# Mutating a nanobody against a YlxR domain-containing protein

Target, a YlxR domain-containing protein from Actinomycetes: MRTCVGCRQCRPAAELVRLVADTGVNPPVVVIDHRKTMSGRGAWLHPDPECLGLAVQRKAFVRAFRIGGLTVDSDLLMREIESVATQRGRHKPATEEQVAEDMSTP

Starting nanobody, numbered sequentially along the chain: QVQLVESGGGMVQPGGSLRLSCAASGFTFQYRYMSWVRRAPGKGPEWVSTISPSGATTNYADSVKGRFTISRDNAKNTLYLQMNSLKPEDTALYYCAARRSRRSLYHWGQGTQVTVSS

Structure prediction before any mutation:
Amino acid sequence: MRTCVGCRQCRPAAELVRLVADTGVNPPVVVIDHRKTMSGRGAWLHPDPECLGLAVQRKAFVRAFRIGGLTVDSDLLMREIESVATQRGRHKPATEEQVAEDMSTP
Amino acid sequence: QVQLVESGGGMVQPGGSLRLSCAASGFTFQYRYMSWVRRAPGKGPEWVSTISPSGATTNYADSVKGRFTISRDNAKNTLYLQMNSLKPEDTALYYCAARRSRRSLYHWGQGTQVTVSS
Repeated sequence: MRTCVGCRQCRPAAELVRLVADTGVNPPVVVIDHRKTMSGRGAWLHPDPECLGLAVQRKAFVRAFRIGGLTVDSDLLMREIESVATQRGRHKPATEEQVAEDMSTP
Repeated sequence: QVQLVESGGGMVQPGGSLRLSCAASGFTFQYRYMSWVRRAPGKGPEWVSTISPSGATTNYADSVKGRFTISRDNAKNTLYLQMNSLKPEDTALYYCAARRSRRSLYHWGQGTQVTVSS
């Protein structure tokens, strides 16, 4: 069980992606650890753009990794998160019926 | 709070083109899936297209594939729909929709009217 640094929900690690600070470059950069094999402190995140957005807004990676000069490329991470979400089916287009039922009139 | 304001509708002849815009405010636009939904007279809402937050993934209803192109400009908080080769059956009120959360609730605007008629 791991906590998503975006939405703060505790979920099985298999439902989340692991991110780590890659200190092999300067400045260090946040990357996705796809194989969950990279050493170092990890942060866990739903593969969901909304969770990434929350994590970036709350500076969750800076707090989690405690590394000076840490770079968070949110655009690159967003594209990678979208790719993982597609592979897992988490962002499938809403059906016509679902969109109609969920929409509210302004 | 959240506001979505559609514009760019109008009357065009069959085969014509229109570009719709949706100005967004009150939320972090760049992190949201955005959709176009249309409502023809006397009918319920019909999903038209969805674009991912980065713009890298787009999806379309079969009825509009090859004719419509969804795009976004995250720097301007604006969603677009380029509509080409318009047909009378495309006549509808077109709404911009923002996915609110993982719970699938949406915010949407007042709509902009598209009328395709000889």

All structures and binding outcomes here were computed, and no affinity measurement backs them.

## CDR2 and its neighboring loops

The first mutant was P53→Q/Y106→L. In the starting nanobody, P53 of CDR2 rested against target P49, M78 and E82, while Y106 of CDR3 lay against target D102. The result was a predicted loss, and the starting sequence remained the working design. The mutant could not be placed reliably on the target, so its contacts were unknown. A flexible, polar glutamine may have been a poor substitute for a compact proline on a partly nonpolar patch.

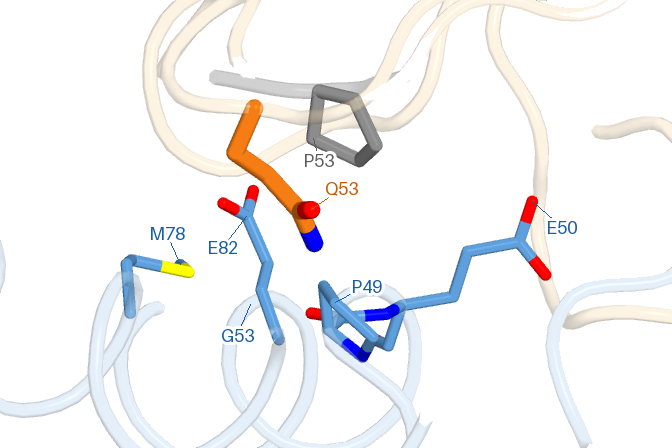
P53→Q near target P49, M78 and E82, with the old side chain in gray, the new one in orange and target residues in blue. Only one of the repeated predictions is pictured each time, with dashes for its possible hydrogen bonds; some don't hold up in repeat predictions, and the text doesn't count them.

Y31→D/S52→Y replaced a CDR1 tyrosine that covered target G53, Q57 and M78, and a CDR2 serine that hydrogen-bonded to target E82. The pair was predicted to diminish binding. No dependable complex emerged. A short, charged aspartate would plausibly cover that helical surface less well than an aromatic ring, although the added bulk at position 52 could also have mattered.

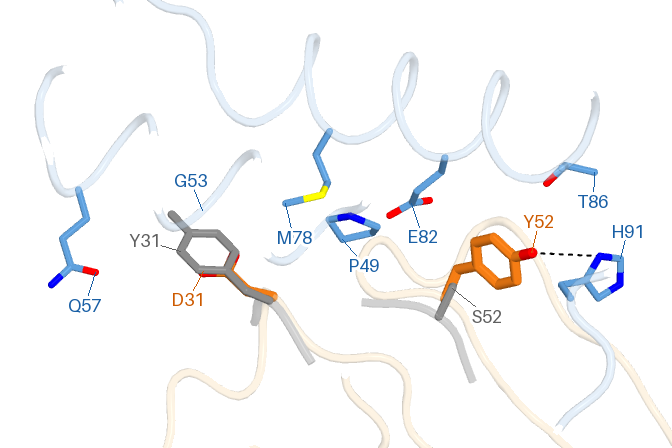
Y31→D/S52→Y with target G53, Q57, M78, E82 and H91.

S54→G/S104→A removed the hydroxyls of S54 in CDR2, which hydrogen-bonded to target E82 through side chain and backbone, and S104 in CDR3, which bonded to target Q98. A predicted loss followed, with no well-defined binding position. Neither glycine nor alanine can make a side-chain hydrogen bond, which offered a likely explanation.

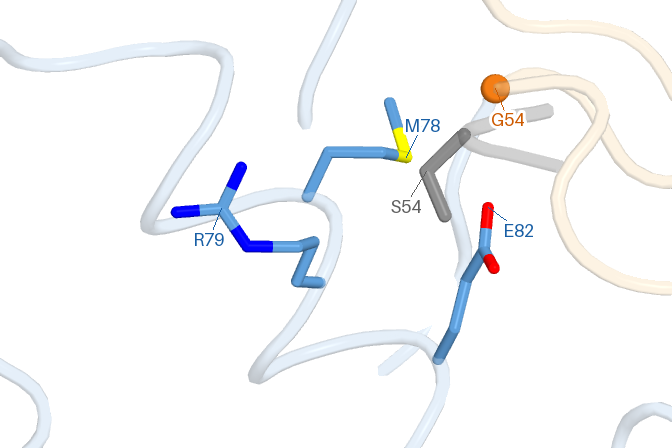
S54→G beside target M78, R79 and E82.

In S52→G/R102→Y, the serine bonded to target E82 changed together with a CDR3 arginine that formed a salt bridge with target D48 and a hydrogen bond with target Q9. Binding was predicted to diminish, and the mutant's placement was uncertain. Taking partners away from separate acidic sites at once may have cost too much.

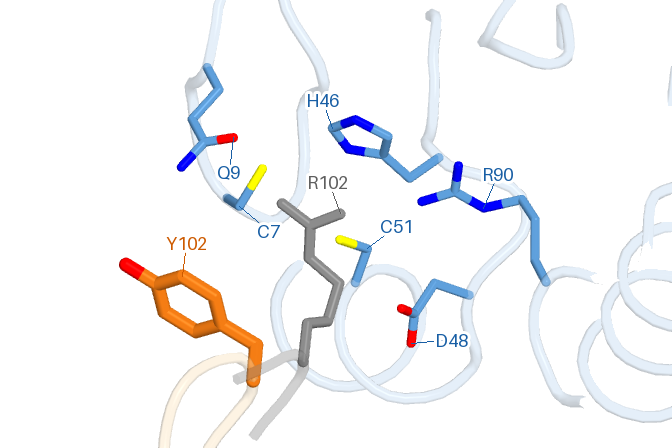
R102→Y laid onto the earlier design's pose, near target Q9, D48 and R90.

S52→G/S54→F altered the CDR2 serines that flanked P53 and hydrogen-bonded to target E82. This gave a predicted loss. The model offered no trustworthy contacts, but neither new residue could give the carboxylate a hydroxyl, and phenylalanine might also have crowded the target helix.

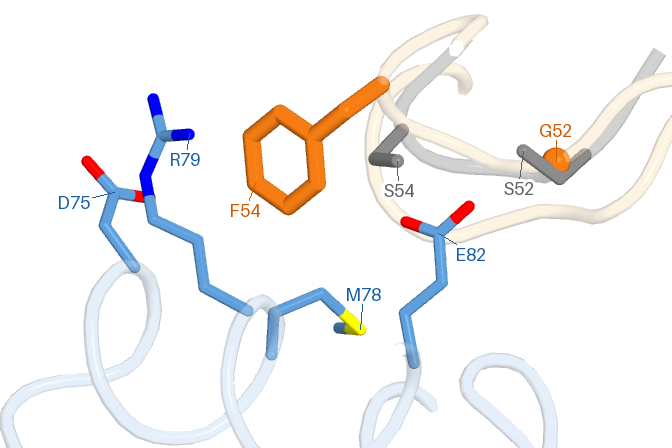
S52→G/S54→F facing target D75, M78, R79 and E82.

R32→Y/R102→Y exchanged two arginines for tyrosines. R32 in CDR1 had only grazed target E50, whereas R102 had engaged target D48 and Q9. The exchange was predicted to diminish binding and left the complex poorly defined. Removing positive charge opposite an acidic stretch was a plausible cause, though the two mutations could not be weighed separately.

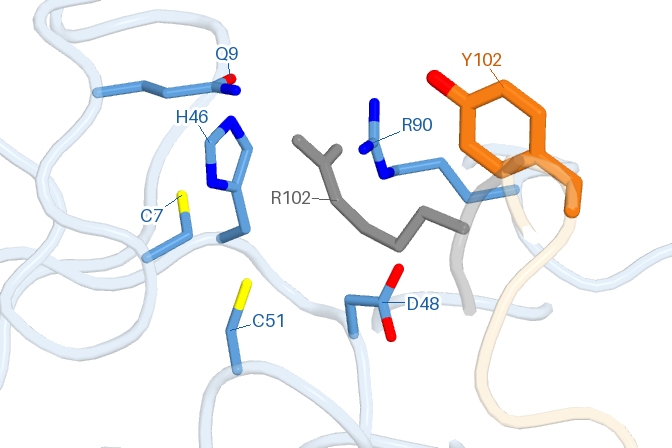
R102→Y superimposed on the earlier design's pose, with target Q9, H46 and D48.

S54→E/Y106→I put an acid in place of a serine bonded to target E82, and a branched aliphatic residue in place of the ring against target D102. The outcome was a predicted loss, without a credible bound arrangement. Glutamate might have repelled target E82, and isoleucine had no polar group to offer target D102.

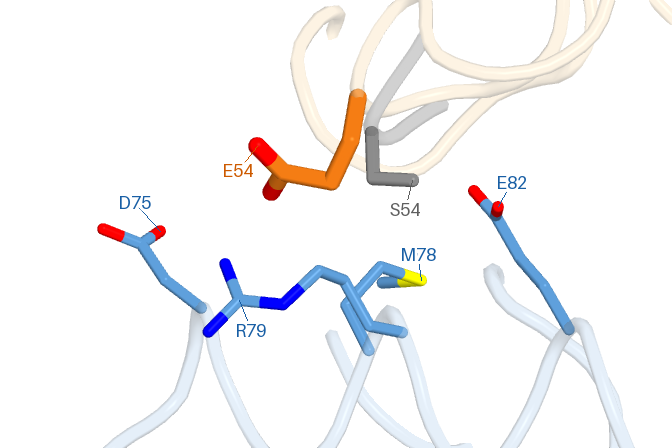
S54→E near target D75, R79 and E82.

## Contacts with the target helices around E82 and D102

S52→F/S104→I introduced larger hydrophobic residues where serines had hydrogen-bonded to target E82 and Q98, respectively. Predicted binding was essentially unchanged, and the mutations were not kept. F52 leaned on target E82 and H91, I104 brushed target D102, and binder R32 gained a salt bridge with target E50. These contacts may have offset the missing hydrogen bonds, so neither hydroxyl appeared indispensable.

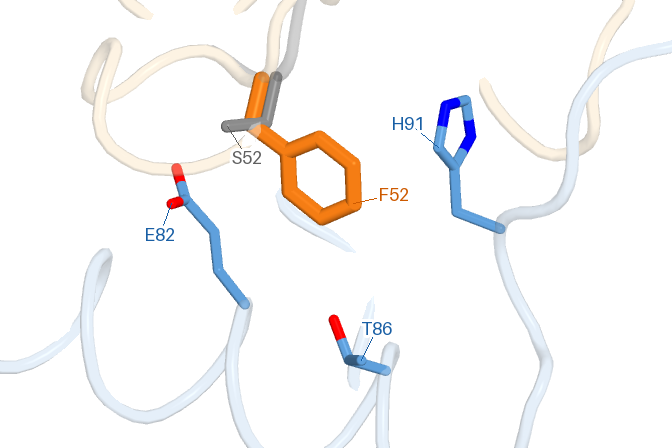
S52→F among target E82, T86 and H91.

Q30→I/Y106→H changed a CDR1 glutamine with no persistent target contact and the tyrosine lying against target D102. The prediction came out about level, so the working design stayed as it was. Neither new residue held a lasting contact, but binder L105 now pressed against target D102, perhaps making up for the tyrosine.

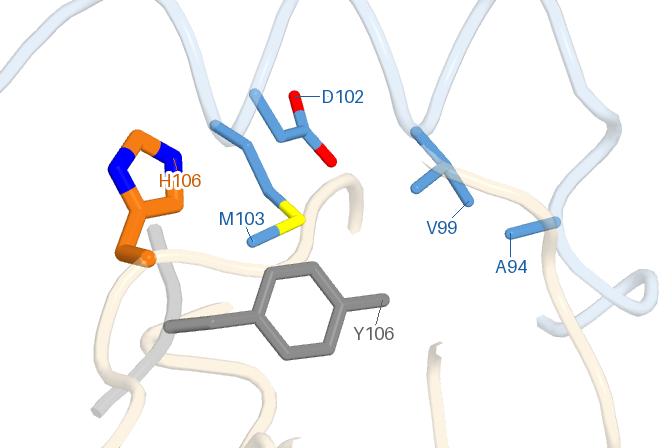
Y106→H with target A94, V99, D102 and M103.

S54→K/Y106→I placed a positive charge where the serine had bonded to target E82 and removed the ring beside target D102. It produced a predicted loss and no reliable pose. Lysine could in principle pair with glutamate, but may have been too long for a site that fitted serine. Because the glutamate mutant at position 54 also carried I106, the isoleucine could equally have contributed to both results.

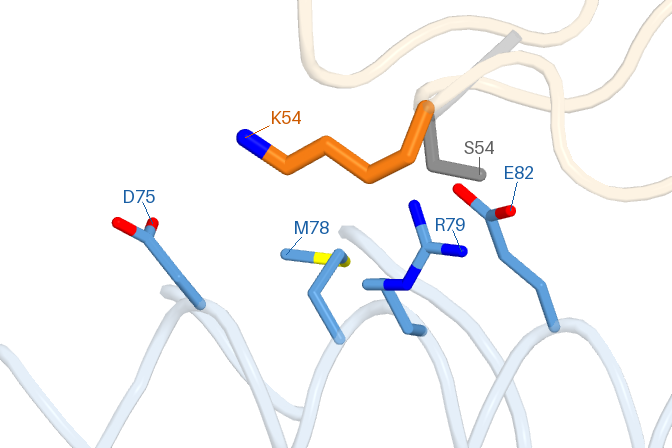
S54→K alongside target D75, M78, R79 and E82.

S54→E/R102→Y changed the serine bonded to target E82 and the arginine paired with target D48. The combination was predicted to diminish binding. Its contacts could not be assigned with confidence, but both mutations made the binder more negative opposite acidic residues, which was probably unfavorable.

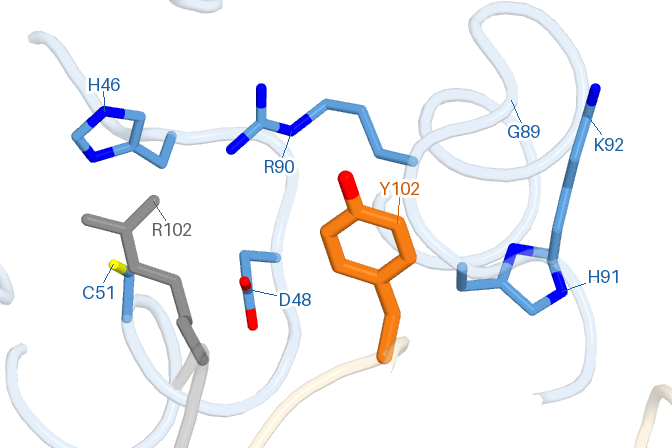
R102→Y overlaid on the earlier design's pose, beside target D48, R90 and H91.

Y33→I/R102→S shortened a CDR1 residue that sat against target P49 and H91, along with the arginine that reached target D48 and Q9. This was a predicted loss, and the nanobody found no convincing position. The smaller side chains may have failed to span the gap to the target.

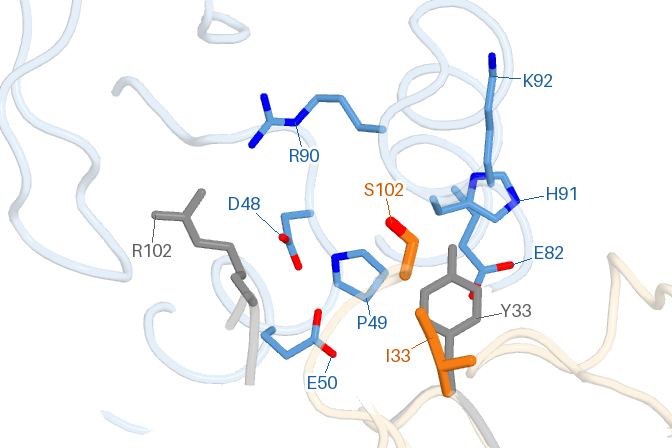
Y33→I/R102→S laid onto the earlier design's pose, with target D48, P49, R90 and H91.

## The edge of CDR1 and the CDR3 loop

T28→P/Y106→H replaced a CDR1 threonine that skimmed target Q57 and the tyrosine against target D102. The mutant brought a predicted gain and became the working design. P28 made no regular contact, while H106 stayed against target D102. Elsewhere, binder R32 and R100 formed salt bridges with target E50, and framework W47 gained contact with target A94. Proline may have stiffened CDR1 in a useful shape. Y106→H had made no overall difference alongside Q30→I, which pointed toward P28 or the combination, but neither mutation was tested alone.

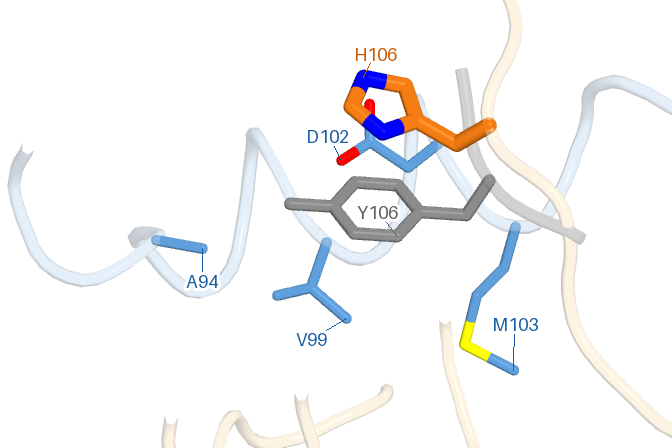
Y106→H beside target V99, D102 and M103.

On this background, R99→Y/S104→G changed two CDR3 residues: R99 lay against target A94, and S104 no longer had a stable partner. The pair was predicted to boost binding, and both mutations were carried forward. Y99 only grazed target E50 and A94, as G104 did target D102. However, binder S101 gained a hydrogen bond to target E50, and binder L105 settled against target V99. The benefit therefore seemed indirect, possibly a rearrangement of the loop helped by glycine's backbone freedom.

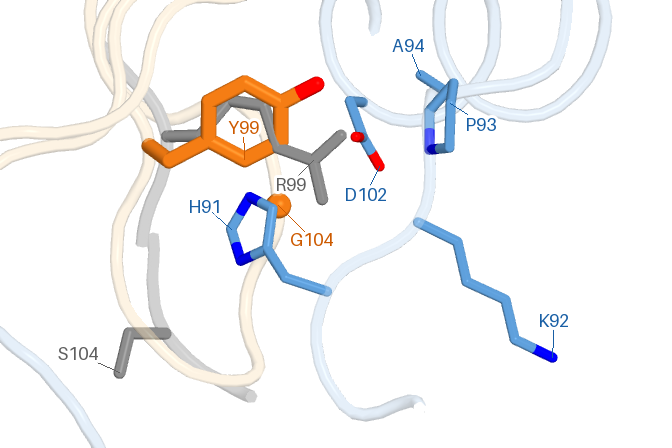
R99→Y/S104→G with target H91, P93, A94 and D102.

Next came R102→Y/G104→E. In the working design, R102 now sat near the like charge of target R90, and G104 lightly touched target D102. The predicted loss was large, and the mutant was dropped. Y102 hydrogen-bonded to target D48 and R90 and lay against target R90 and H91, while E104 made only marginal contact with target D102. Meanwhile, binder R100 lost its salt bridge with target E50, and binder S101 lost its hydrogen bond to target D48 and its packing against target E50. The tyrosine's new contacts apparently did not compensate for a disturbed, more negative loop facing acidic residues.

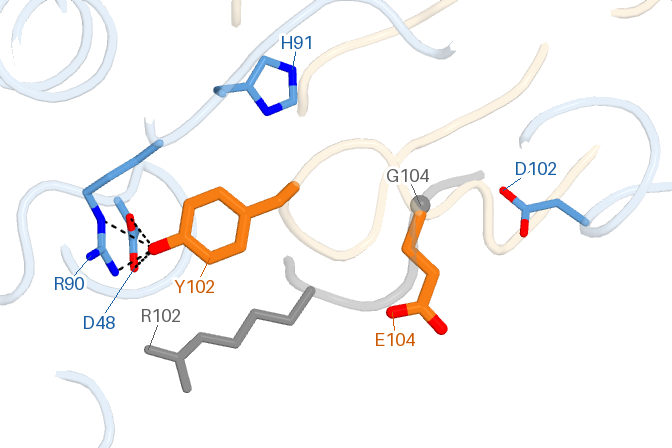
R102→Y/G104→E near target D48, R90, H91 and D102, with the old binder laid onto the new pose.

R103→D/L105→S replaced a CDR3 arginine that just reached target D102, and a leucine that rested on target V99 and D102 and made a backbone hydrogen bond to the latter. A predicted gain made this the working design. D103 had no sustained contact and S105 only brushed target D102, but binder H106 now packed against that aspartate and hydrogen-bonded to it through backbone and side chain. Framework V37 lost contact with target M103, and target E50 lost its salt bridge with binder R100 and its packing with binder S101. The closer engagement of H106 may have outweighed these losses, though neither mutation could be credited alone.

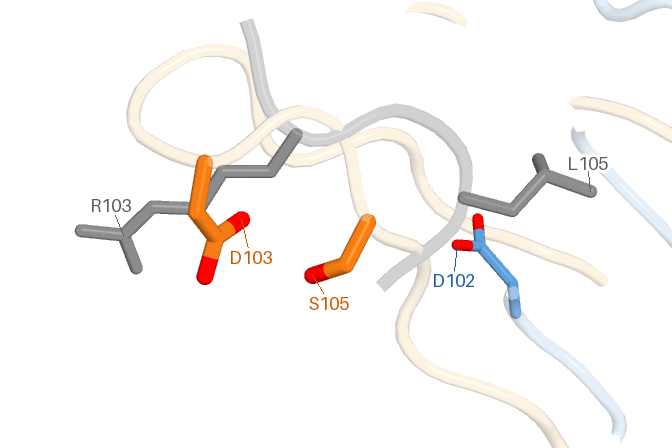
R103→D/L105→S near target D102, with the old binder superimposed on the new pose.

S101→G/H106→Y removed the serine that hydrogen-bonded to target D48 and E50, and restored the original tyrosine in place of the histidine bonded to target D102. It was predicted to diminish binding sharply and was not retained. G101 scarcely reached target D48, Y106 lay against target A94 instead, and binder P53 lost contact with target M78. Giving up the hydrogen bonds at both CDR3 sites probably loosened the fit as far away as CDR2.

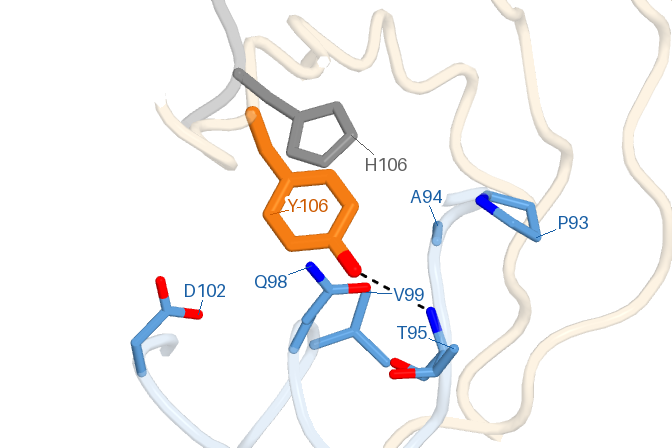
H106→Y among target P93, A94, V99 and D102.

## The whole interface

The best design carried T28→P/R99→Y/R103→D/S104→G/L105→S/Y106→H. It showed a large predicted gain over the starting nanobody, although confidence in its modelled interface was only moderate.

Final sequence: QVQLVESGGGMVQPGGSLRLSCAASGFPFQYRYMSWVRRAPGKGPEWVSTISPSGATTNYADSVKGRFTISRDNAKNTLYLQMNSLKPEDTALYYCAAYRSRDGSHHWGQGTQVTVSS

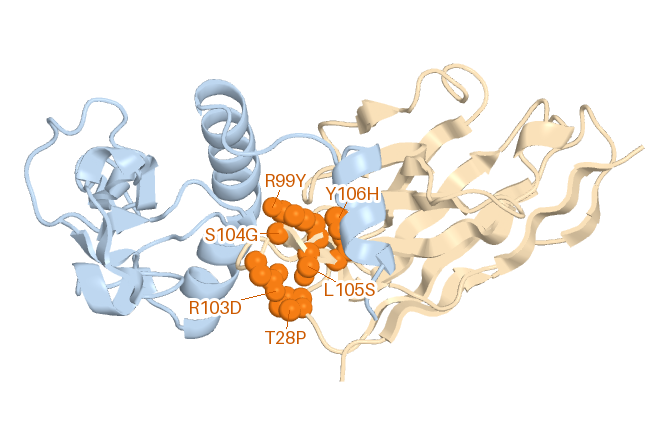
The final complex, with the target in pale blue, the binder in pale orange and side chains that differ from the start as orange spheres.

The predictions favored a binder that met the target's acidic residues with well-placed hydrogen-bond donors and local positive charge. Binder S52 and S54 served target E82, binder S101 bridged target D48 and E50, binder R32 paired with target E50, and binder H106 held target D102. Small hydroxyl side chains seemed suited to positions 54 and 101, whereas position 52 tolerated phenylalanine in one pairing.

Rings and nonpolar side chains supplied the packing. Binder Y31, Y33 and P53 together covered target P49, G53, M78 and H91. Framework V37, P45, W47, Y95 and W108 formed a surface for target P93, A94, V99 and M103, although no mutant tested those positions. The predicted gains came with mutations at lightly contacting positions, such as P28 and G104, and appeared to work largely by repositioning other binder residues.

The predictions disfavored every mutant that replaced S54 or R102, even though R102 was not among the final design's main contacts. They also disfavored mutants lacking Y31, Y33, P53 or S101, and those with leucine or isoleucine at 106. Added acids accompanied predicted losses at 31, 54 and 104, but one was accommodated at 103, where it made no steady contact. Since every mutant carried two mutations, these preferences remained inferences about individual positions. Overall, the predictions favored keeping the rings and short donors at the interface, avoiding negative charge against the target's carboxylates, and varying the loop residues around them.